The target is RraB from Chitinophaga, a protein inhibitor of ribonuclease E; the sequence used here may be a single domain of it. The site combines a helical surface with neighbouring β-strands rich in acidic and aromatic residues. The binder is a nanobody, numbered sequentially along its chain rather than by an antibody scheme.

Target sequence: MTEKEVLIKKVVNEQLENIDGIISILGKKGKTEGSELLLLFYFFSSEENKLKVLENRLLNLGFTEEDLYEDEGDFSLDIEYETRFSKKSIVDIITTVSTLCVELDVEFDGWEAEV

Starting nanobody: QVQLVESGGGLVQAGGSLRLSCAASGRDFSRSPMGWFRQAQGKEREFVATIRWRGSRTYYTNSVKGRFTISRDDATNTVYLQMNSLKPEDTAIYYCAADDNPNSFLAGEEELYDYWGQGTQVTVSS

A model of the two together, with the target as the first chain:
Amino acid sequence: MTEKEVLIKKVVNEQLENIDGIISILGKKGKTEGSELLLLFYFFSSEENKLKVLENRLLNLGFTEEDLYEDEGDFSLDIEYETRFSKKSIVDIITTVSTLCVELDVEFDGWEAEV
Amino acid sequence: QVQLVESGGGLVQAGGSLRLSCAASGRDFSRSPMGWFRQAQGKEREFVATIRWRGSRTYYTNSVKGRFTISRDDATNTVYLQMNSLKPEDTAIYYCAADDNPNSFLAGEEELYDYWGQGTQVTVSS
Repeated sequence: MTEKEVLIKKVVNEQLENIDGIISILGKKGKTEGSELLLLFYFFSSEENKLKVLENRLLNLGFTEEDLYEDEGDFSLDIEYETRFSKKSIVDIITTVSTLCVELDVEFDGWEAEV
Repeated sequence: QVQLVESGGGLVQAGGSLRLSCAASGRDFSRSPMGWFRQAQGKEREFVATIRWRGSRTYYTNSVKGRFTISRDDATNTVYLQMNSLKPEDTAIYYCAADDNPNSFLAGEEELYDYWGQGTQVTVSS
């Protein structure tokens, strides 16, 4: 396994640490397989150009509602992704996002699901 | 030893304002969602407001939107709840809470918050 692949796995594992808890709560809130699910993603970097590249890549993948802004000496990108509720769908998109963050040297600052 | 300590509660007339503060210590909360929940006598604790650490993204229960404002000061590890246009139905014990998992989040979901304060009473008279 390459150094990059190891780092991607590390980021994925961190971002999915509480995935079963999240799935359980969504189920209690009435989400079932195939329900609509809105995911929000948060990124930051000291270099705005890295976030602009990430933004364009994510928009091409169907992400929407992008907001790129400066905050206390860093730059942040907030962006949304609509999907159908399933653990597989969430894991797949988190893996894709994590891979892009490692490739572009951008910090993946967390994600959330909207109920 | 993590501590969340609320202050600023009290008695106020309907239409009045209060500002709650929550001082956090014992760990780095700069990457933790922080928020407020409340419990009226005889009712289940309910979500009021939460704030994400970066970008100051905020979430509110519908009954307080436009009246309450959550904010945070990371330099002092403090979260605030500015409560305006208070109503008798806002009467409750208000709890400060913090989520220990900075990577994934569901705003307003009580079971995701790992740390809790002891609460401060807010009483709104008619």

All structures and outcomes here are computed, and none has been checked by experiment. Each variant is made from, and compared with, the best design so far.

## Variant 1: R52L

R52L ranks worse. In CDR2, Arg52 lies against the target's Tyr42 and engages its Asp109 through a salt bridge and a hydrogen bond to the backbone. Leucine can form neither bond, which may explain why no reliable binding mode emerges.

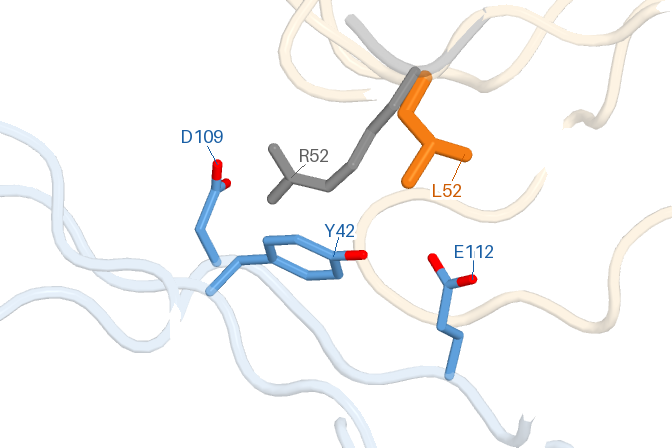
R52L laid onto the earlier pose near Tyr42, Asp109 and Glu112, with the old side chain gray, the new one orange and target residues blue. Only one of the repeated predictions is pictured each time, with dashes for its possible hydrogen bonds; the discussion ignores those that don't recur across predictions.

## Variant 2: F105N

F105N leaves the ranking about level and is not kept. In CDR3, asparagine preserves phenylalanine's main-chain hydrogen bonds to target Trp111 and Ala113 and its packing against target Glu112. The aromatic ring appears dispensable.

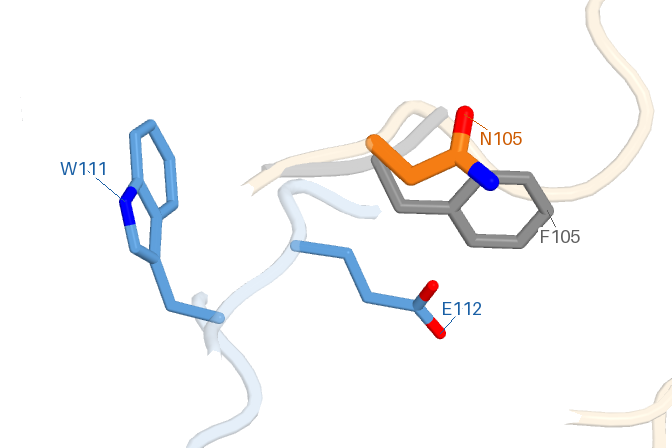
F105N beside target Trp111 and Glu112.

## Variant 3: R57V

R57V is expected to reduce affinity. Arg57 of CDR2 both rests on and hydrogen-bonds to target Tyr42, whereas valine, short and nonpolar, makes no lasting contact. The main-chain bond from binder Phe105 to target Ala113 also disappears.

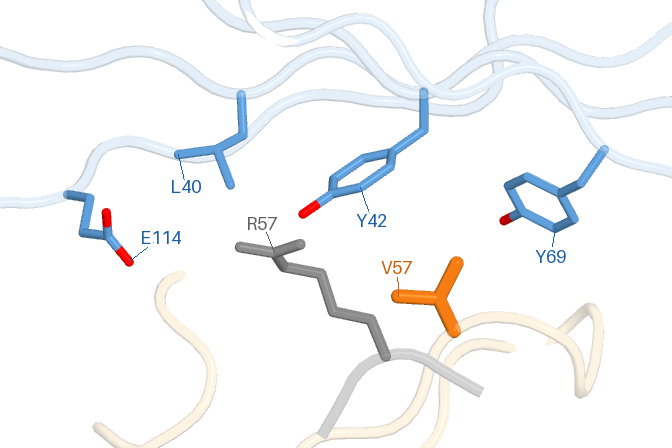
R57V with target Leu40, Tyr42, Tyr69 and Glu114.

## Variant 4: S56G/S104G

The pair S56G/S104G ranks better and is carried forward. Position 56 stays clear of the target either way. Ser104 packs against target Ile22 and Trp111; Gly104 instead forms a backbone hydrogen bond with Trp111, while binder Asn103 loses its own. Glycine may let the loop settle against the strand, though neither replacement is tested alone.

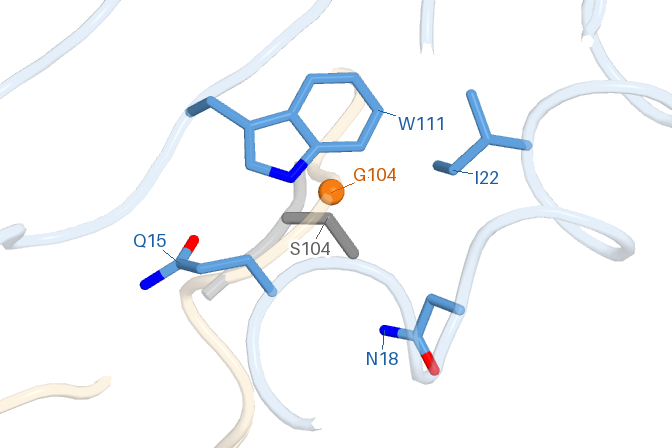
S104G among target Gln15, Asn18, Ile22 and Trp111.

## Variant 5: L106I

L106I is expected to enhance affinity and is kept. Leu106 sits in a hydrophobic patch formed by target Ile22, Ile25, Leu26 and Ala113. Isoleucine retains all four and reaches Val115, suggesting that its branching fits the patch better.

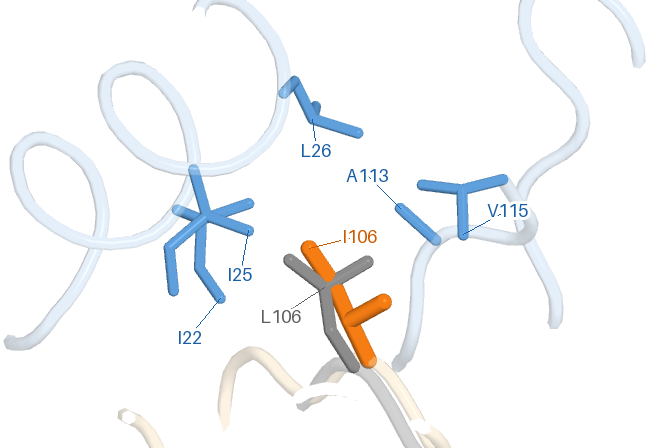
L106I with target Ile22, Ile25, Leu26, Ala113 and Val115.

## Variant 6: R54T/L112G

With R54T/L112G, the design ranks far worse. Binder Arg54 covers target Phe44 and pairs with Asp109, while binder Leu112 packs against the helix at Ile22 and Ile25. Threonine and glycine only graze the target, so either truncation could be responsible.

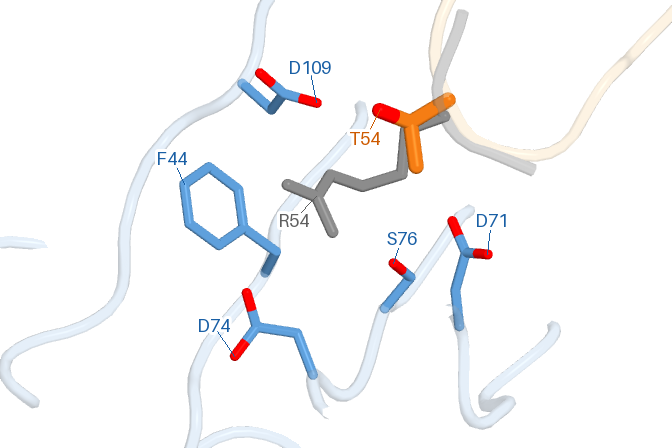
R54T near target Phe44, Asp71, Asp74, Ser76 and Asp109.

## Variant 7: F105K

A large reduction in affinity is expected from F105K. Lysine keeps the main-chain bonds but loses the packing against target Glu112, and binder Pro102 loses its backbone bond to target Trp111. Since asparagine is tolerated, the charge or length of lysine is a likelier cause than the missing ring.

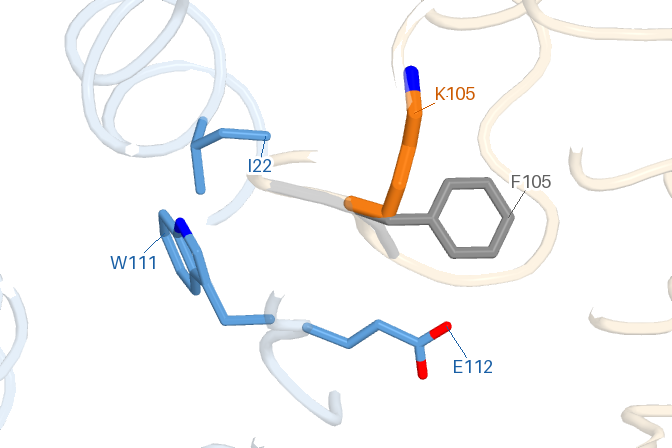
F105K beside target Ile22, Trp111 and Glu112.

## Variant 8: R52V/P102N/F105I/E111Q

R52V/P102N/F105I/E111Q ranks worse. Asn102 adds hydrogen bonds to target Asp109, and Ile105 reproduces the phenylalanine's contacts. However, Val52 gives up target Tyr42 and the Asp109 salt bridge, and neutral Gln111 drops the bridge to target Lys28. The lost charge pairs plausibly outweigh the gains.

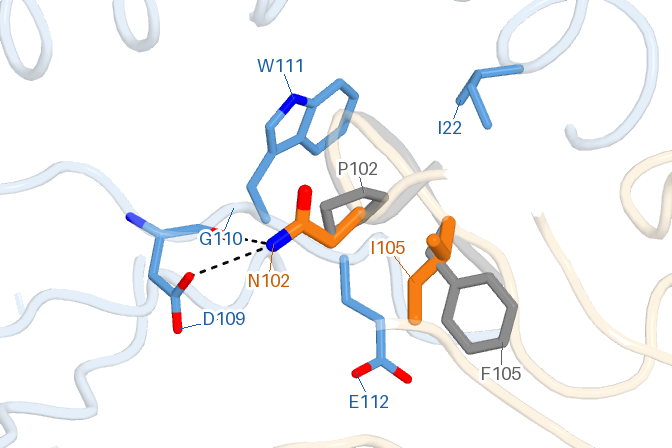
F105I and P102N with target Ile22, Asp109, Gly110, Trp111 and Glu112.

## Variant 9: G55R/Y59F/P102L/N103D

Lower affinity is expected for G55R/Y59F/P102L/N103D. Arg55 gains a salt bridge to target Asp67, and Leu102 packs against target Tyr42 and Gly110. Against this, Phe59 lacks the hydroxyl that bonded to target Glu112, and Asp103 loses contact with target Glu14, perhaps through repulsion. Their separate effects cannot be resolved.

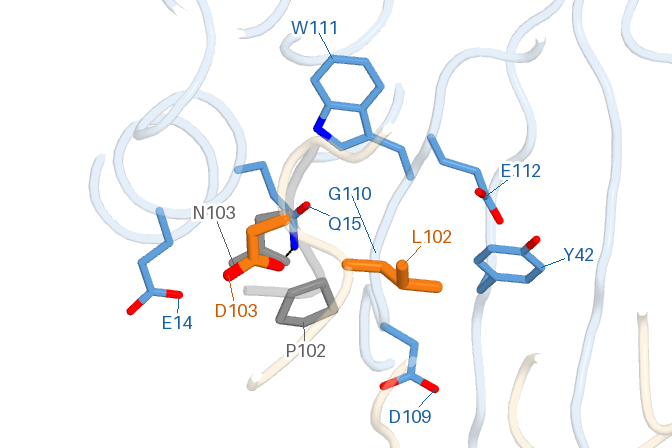
N103D and P102L near target Glu14, Gln15, Tyr42 and the Asp109–Glu112 stretch.

## Variant 10: W53K

W53K makes no appreciable difference to the ranking and is set aside. Trp53 packs against and hydrogen-bonds to target Asp109, whereas lysine merely brushes Tyr69 and Ser76. Binder Arg54 also loses Asp109, but new salt bridges from Arg31 and Arg52, to target Asp74 and Glu112 respectively, may compensate.

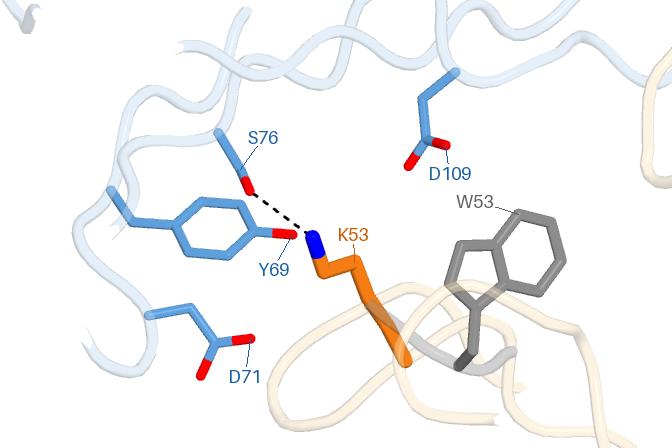
W53K with target Tyr69, Asp71, Ser76 and Asp109.

## Variant 11: F29I/P33I/F105S/A107I

F29I/P33I/F105S/A107I ranks better and becomes the best design so far. The two CDR1 positions have little or no target contact, and Ser105 keeps the main-chain bonds while losing the packing against target Glu112. Where Ala107 had no stable contact, isoleucine packs against target Leu40, Glu112 and Glu114 and bonds to the Ala113 backbone. This longer strand pairing is a plausible, though unisolated, source of the gain.

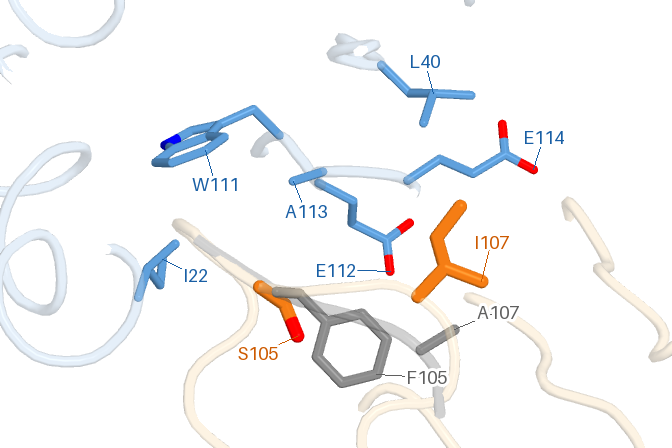
F105S and A107I with target Ile22, Leu40 and the Trp111–Glu114 stretch.

## Variant 12: G104Y/S105L/I106D

G104Y/S105L/I106D is expected to reduce affinity sharply. No dependable pose remains, so the explanation is conjectural. Tyrosine may crowd target Ile22 and Trp111, leucine may disturb the strand pairing, and aspartate brings charge to the hydrophobic patch that Ile106 occupied.

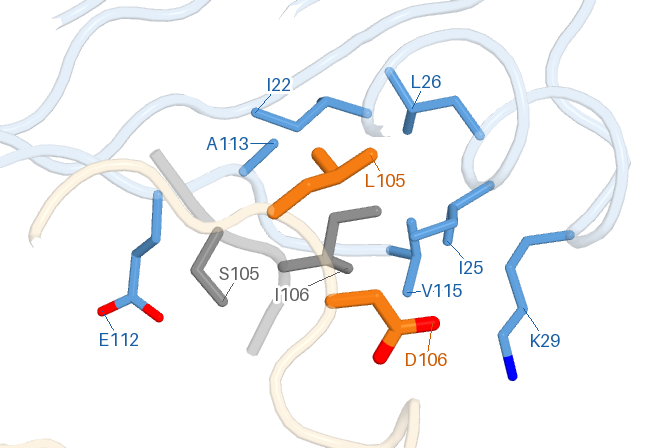
S105L and I106D with target Ile22, Ile25, Leu26, Lys29, Glu112, Ala113 and Val115.

## Variant 13: S105E

S105E ranks worse. Glutamate keeps serine's main-chain bonds and adds packing against target Glu112, but this brings like charges together. Because lysine also fares poorly here, the position seems to prefer a neutral side chain.

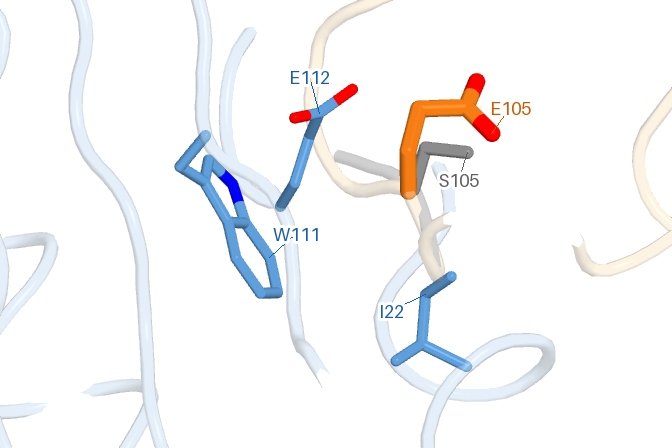
S105E beside target Ile22, Trp111 and Glu112.

## Variant 14: R52K/I107Q

The expected effect of R52K/I107Q is reduced affinity. Lys52 still touches target Tyr42 but loses arginine's bond to the Asp109 backbone and its salt bridge to Glu112, so charge alone may not suffice. Gln107 keeps its backbone bond but loses target Leu40 and Glu114. Either replacement could account for the decline.

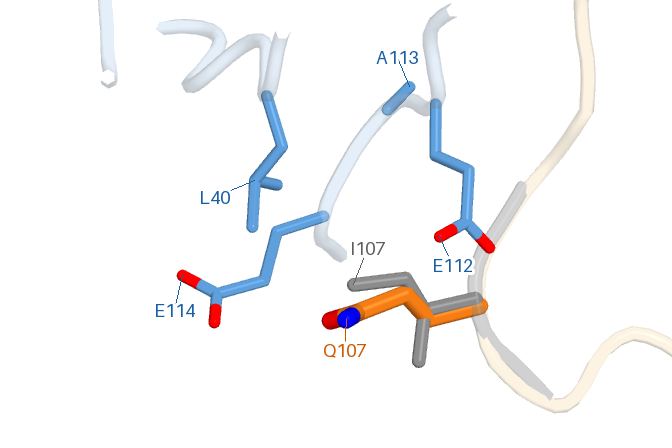
I107Q with target Leu40, Glu112, Ala113 and Glu114.

## Variant 15: R54Q/Y59L/E111F

R54Q/Y59L/E111F ranks far worse. Gln54 gives up target Phe44 and the salt bridges to Asp74 and Asp109, Leu59 loses target Leu40 and Tyr42, and Phe111 loses target Ile25 and the bridge to Lys28. The size of the drop probably reflects losses on both sheet and helix.

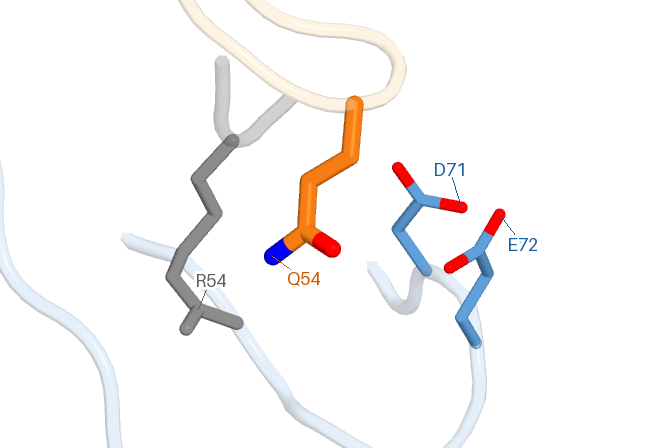
R54Q near target Asp71 and Glu72, with the old binder laid onto the new pose.

## Variant 16: S32Y/W53G/D99N

S32Y/W53G/D99N is expected to enhance affinity and is adopted. None of the new residues makes sustained target contact, and Gly53 forfeits tryptophan's hold on target Asp109. Elsewhere, binder Pro102 regains its bond to target Trp111, and binder Ser105 and Leu112 add packing. The benefit may be indirect, through loop shape; the contacts at the replaced positions do not explain it.

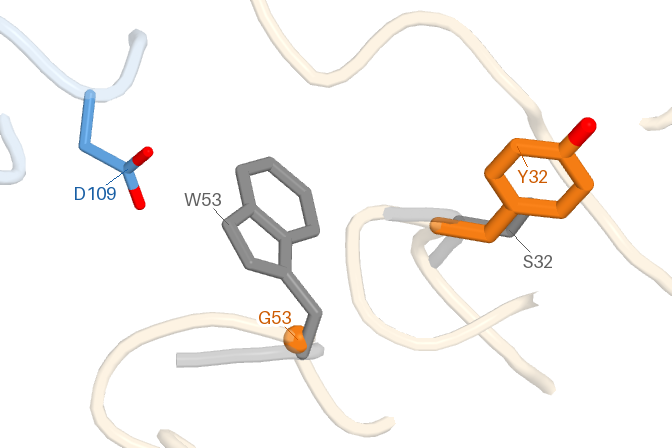
W53G and S32Y with target Asp109.

## Variant 17: L112K

With L112K the ranking is essentially unchanged, and leucine stays. Both side chains pack against target Ile22 and Ile25, lysine presumably using the nonpolar part of its chain.

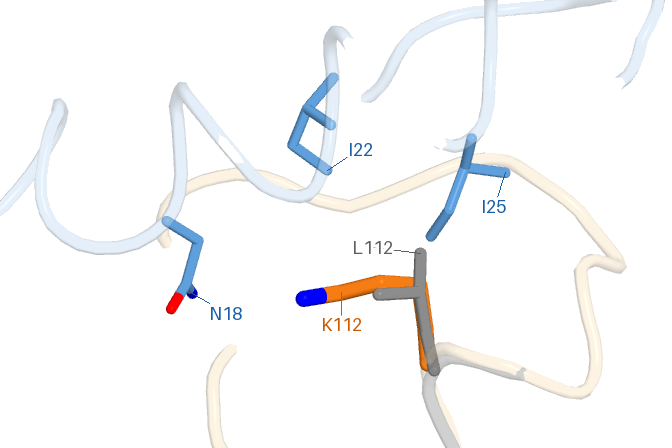
L112K beside target Asn18, Ile22 and Ile25.

## Variant 18: I106E

I106E ranks worse. Glutamate gains a salt bridge to target Lys29 and touches Ala113 and Val115, but abandons Ile22, Ile25 and Leu26. The ion pair apparently cannot repay the lost hydrophobic packing.

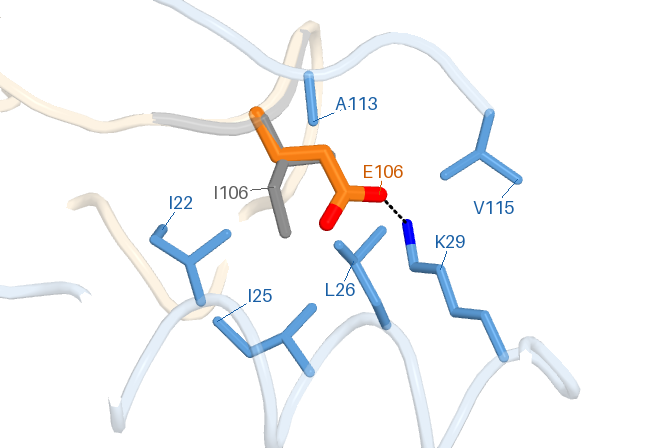
I106E with target Ile22, Ile25, Leu26, Lys29, Ala113 and Val115.

## The resulting design

The best design overall is variant 16, which also carries the replacements of variants 4, 5 and 11. It ranks far better than the starting nanobody, and its interface is predicted with confidence.

Final sequence: QVQLVESGGGLVQAGGSLRLSCAASGRDISRYIMGWFRQAQGKEREFVATIRGRGGRTYYTNSVKGRFTISRDDATNTVYLQMNSLKPEDTAIYYCAANDNPNGSIIGEEELYDYWGQGTQVTVSS

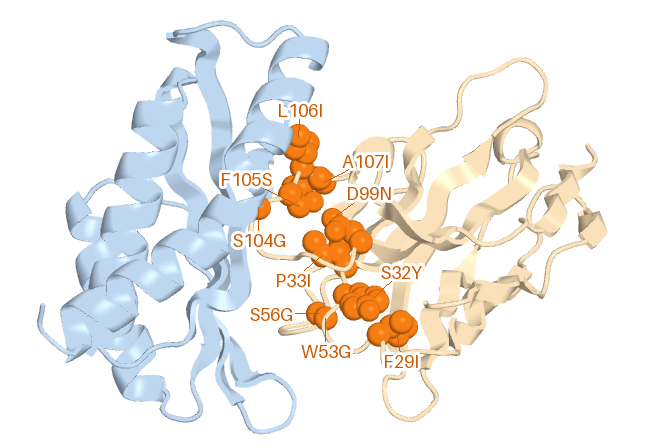
The final complex, with the target pale blue, the binder pale orange and side chains that differ from the start as orange spheres.

## What the target asks of a binder

The predictions favor a CDR3 that pairs its backbone with target Trp111 and Ala113, through binder positions 102, 104, 105 and 107. Position 105 does well with a neutral residue and poorly with either charge tried. Isoleucine at 106 suits the hydrophobic patch on the helix, where acidic replacements are best avoided. Gly104 and Ile107 are also favored, though only as parts of combined changes.

Along the helix, the preferred binder keeps Asn103 against target Gln15, glutamates at 109 and 111 opposite target Lys29 and Lys28, and a side chain at 112 long enough to cover target Ile22 and Ile25.

On the sheet, the predictions favor arginines at binder positions 52, 54 and 57, which both pack against target Tyr42 or Phe44 and pair with nearby carboxylates, together with Tyr59, whose hydroxyl can bond to Tyr42. Position 53 needs no large side chain, but every variant that replaces one of these three arginines ranks worse.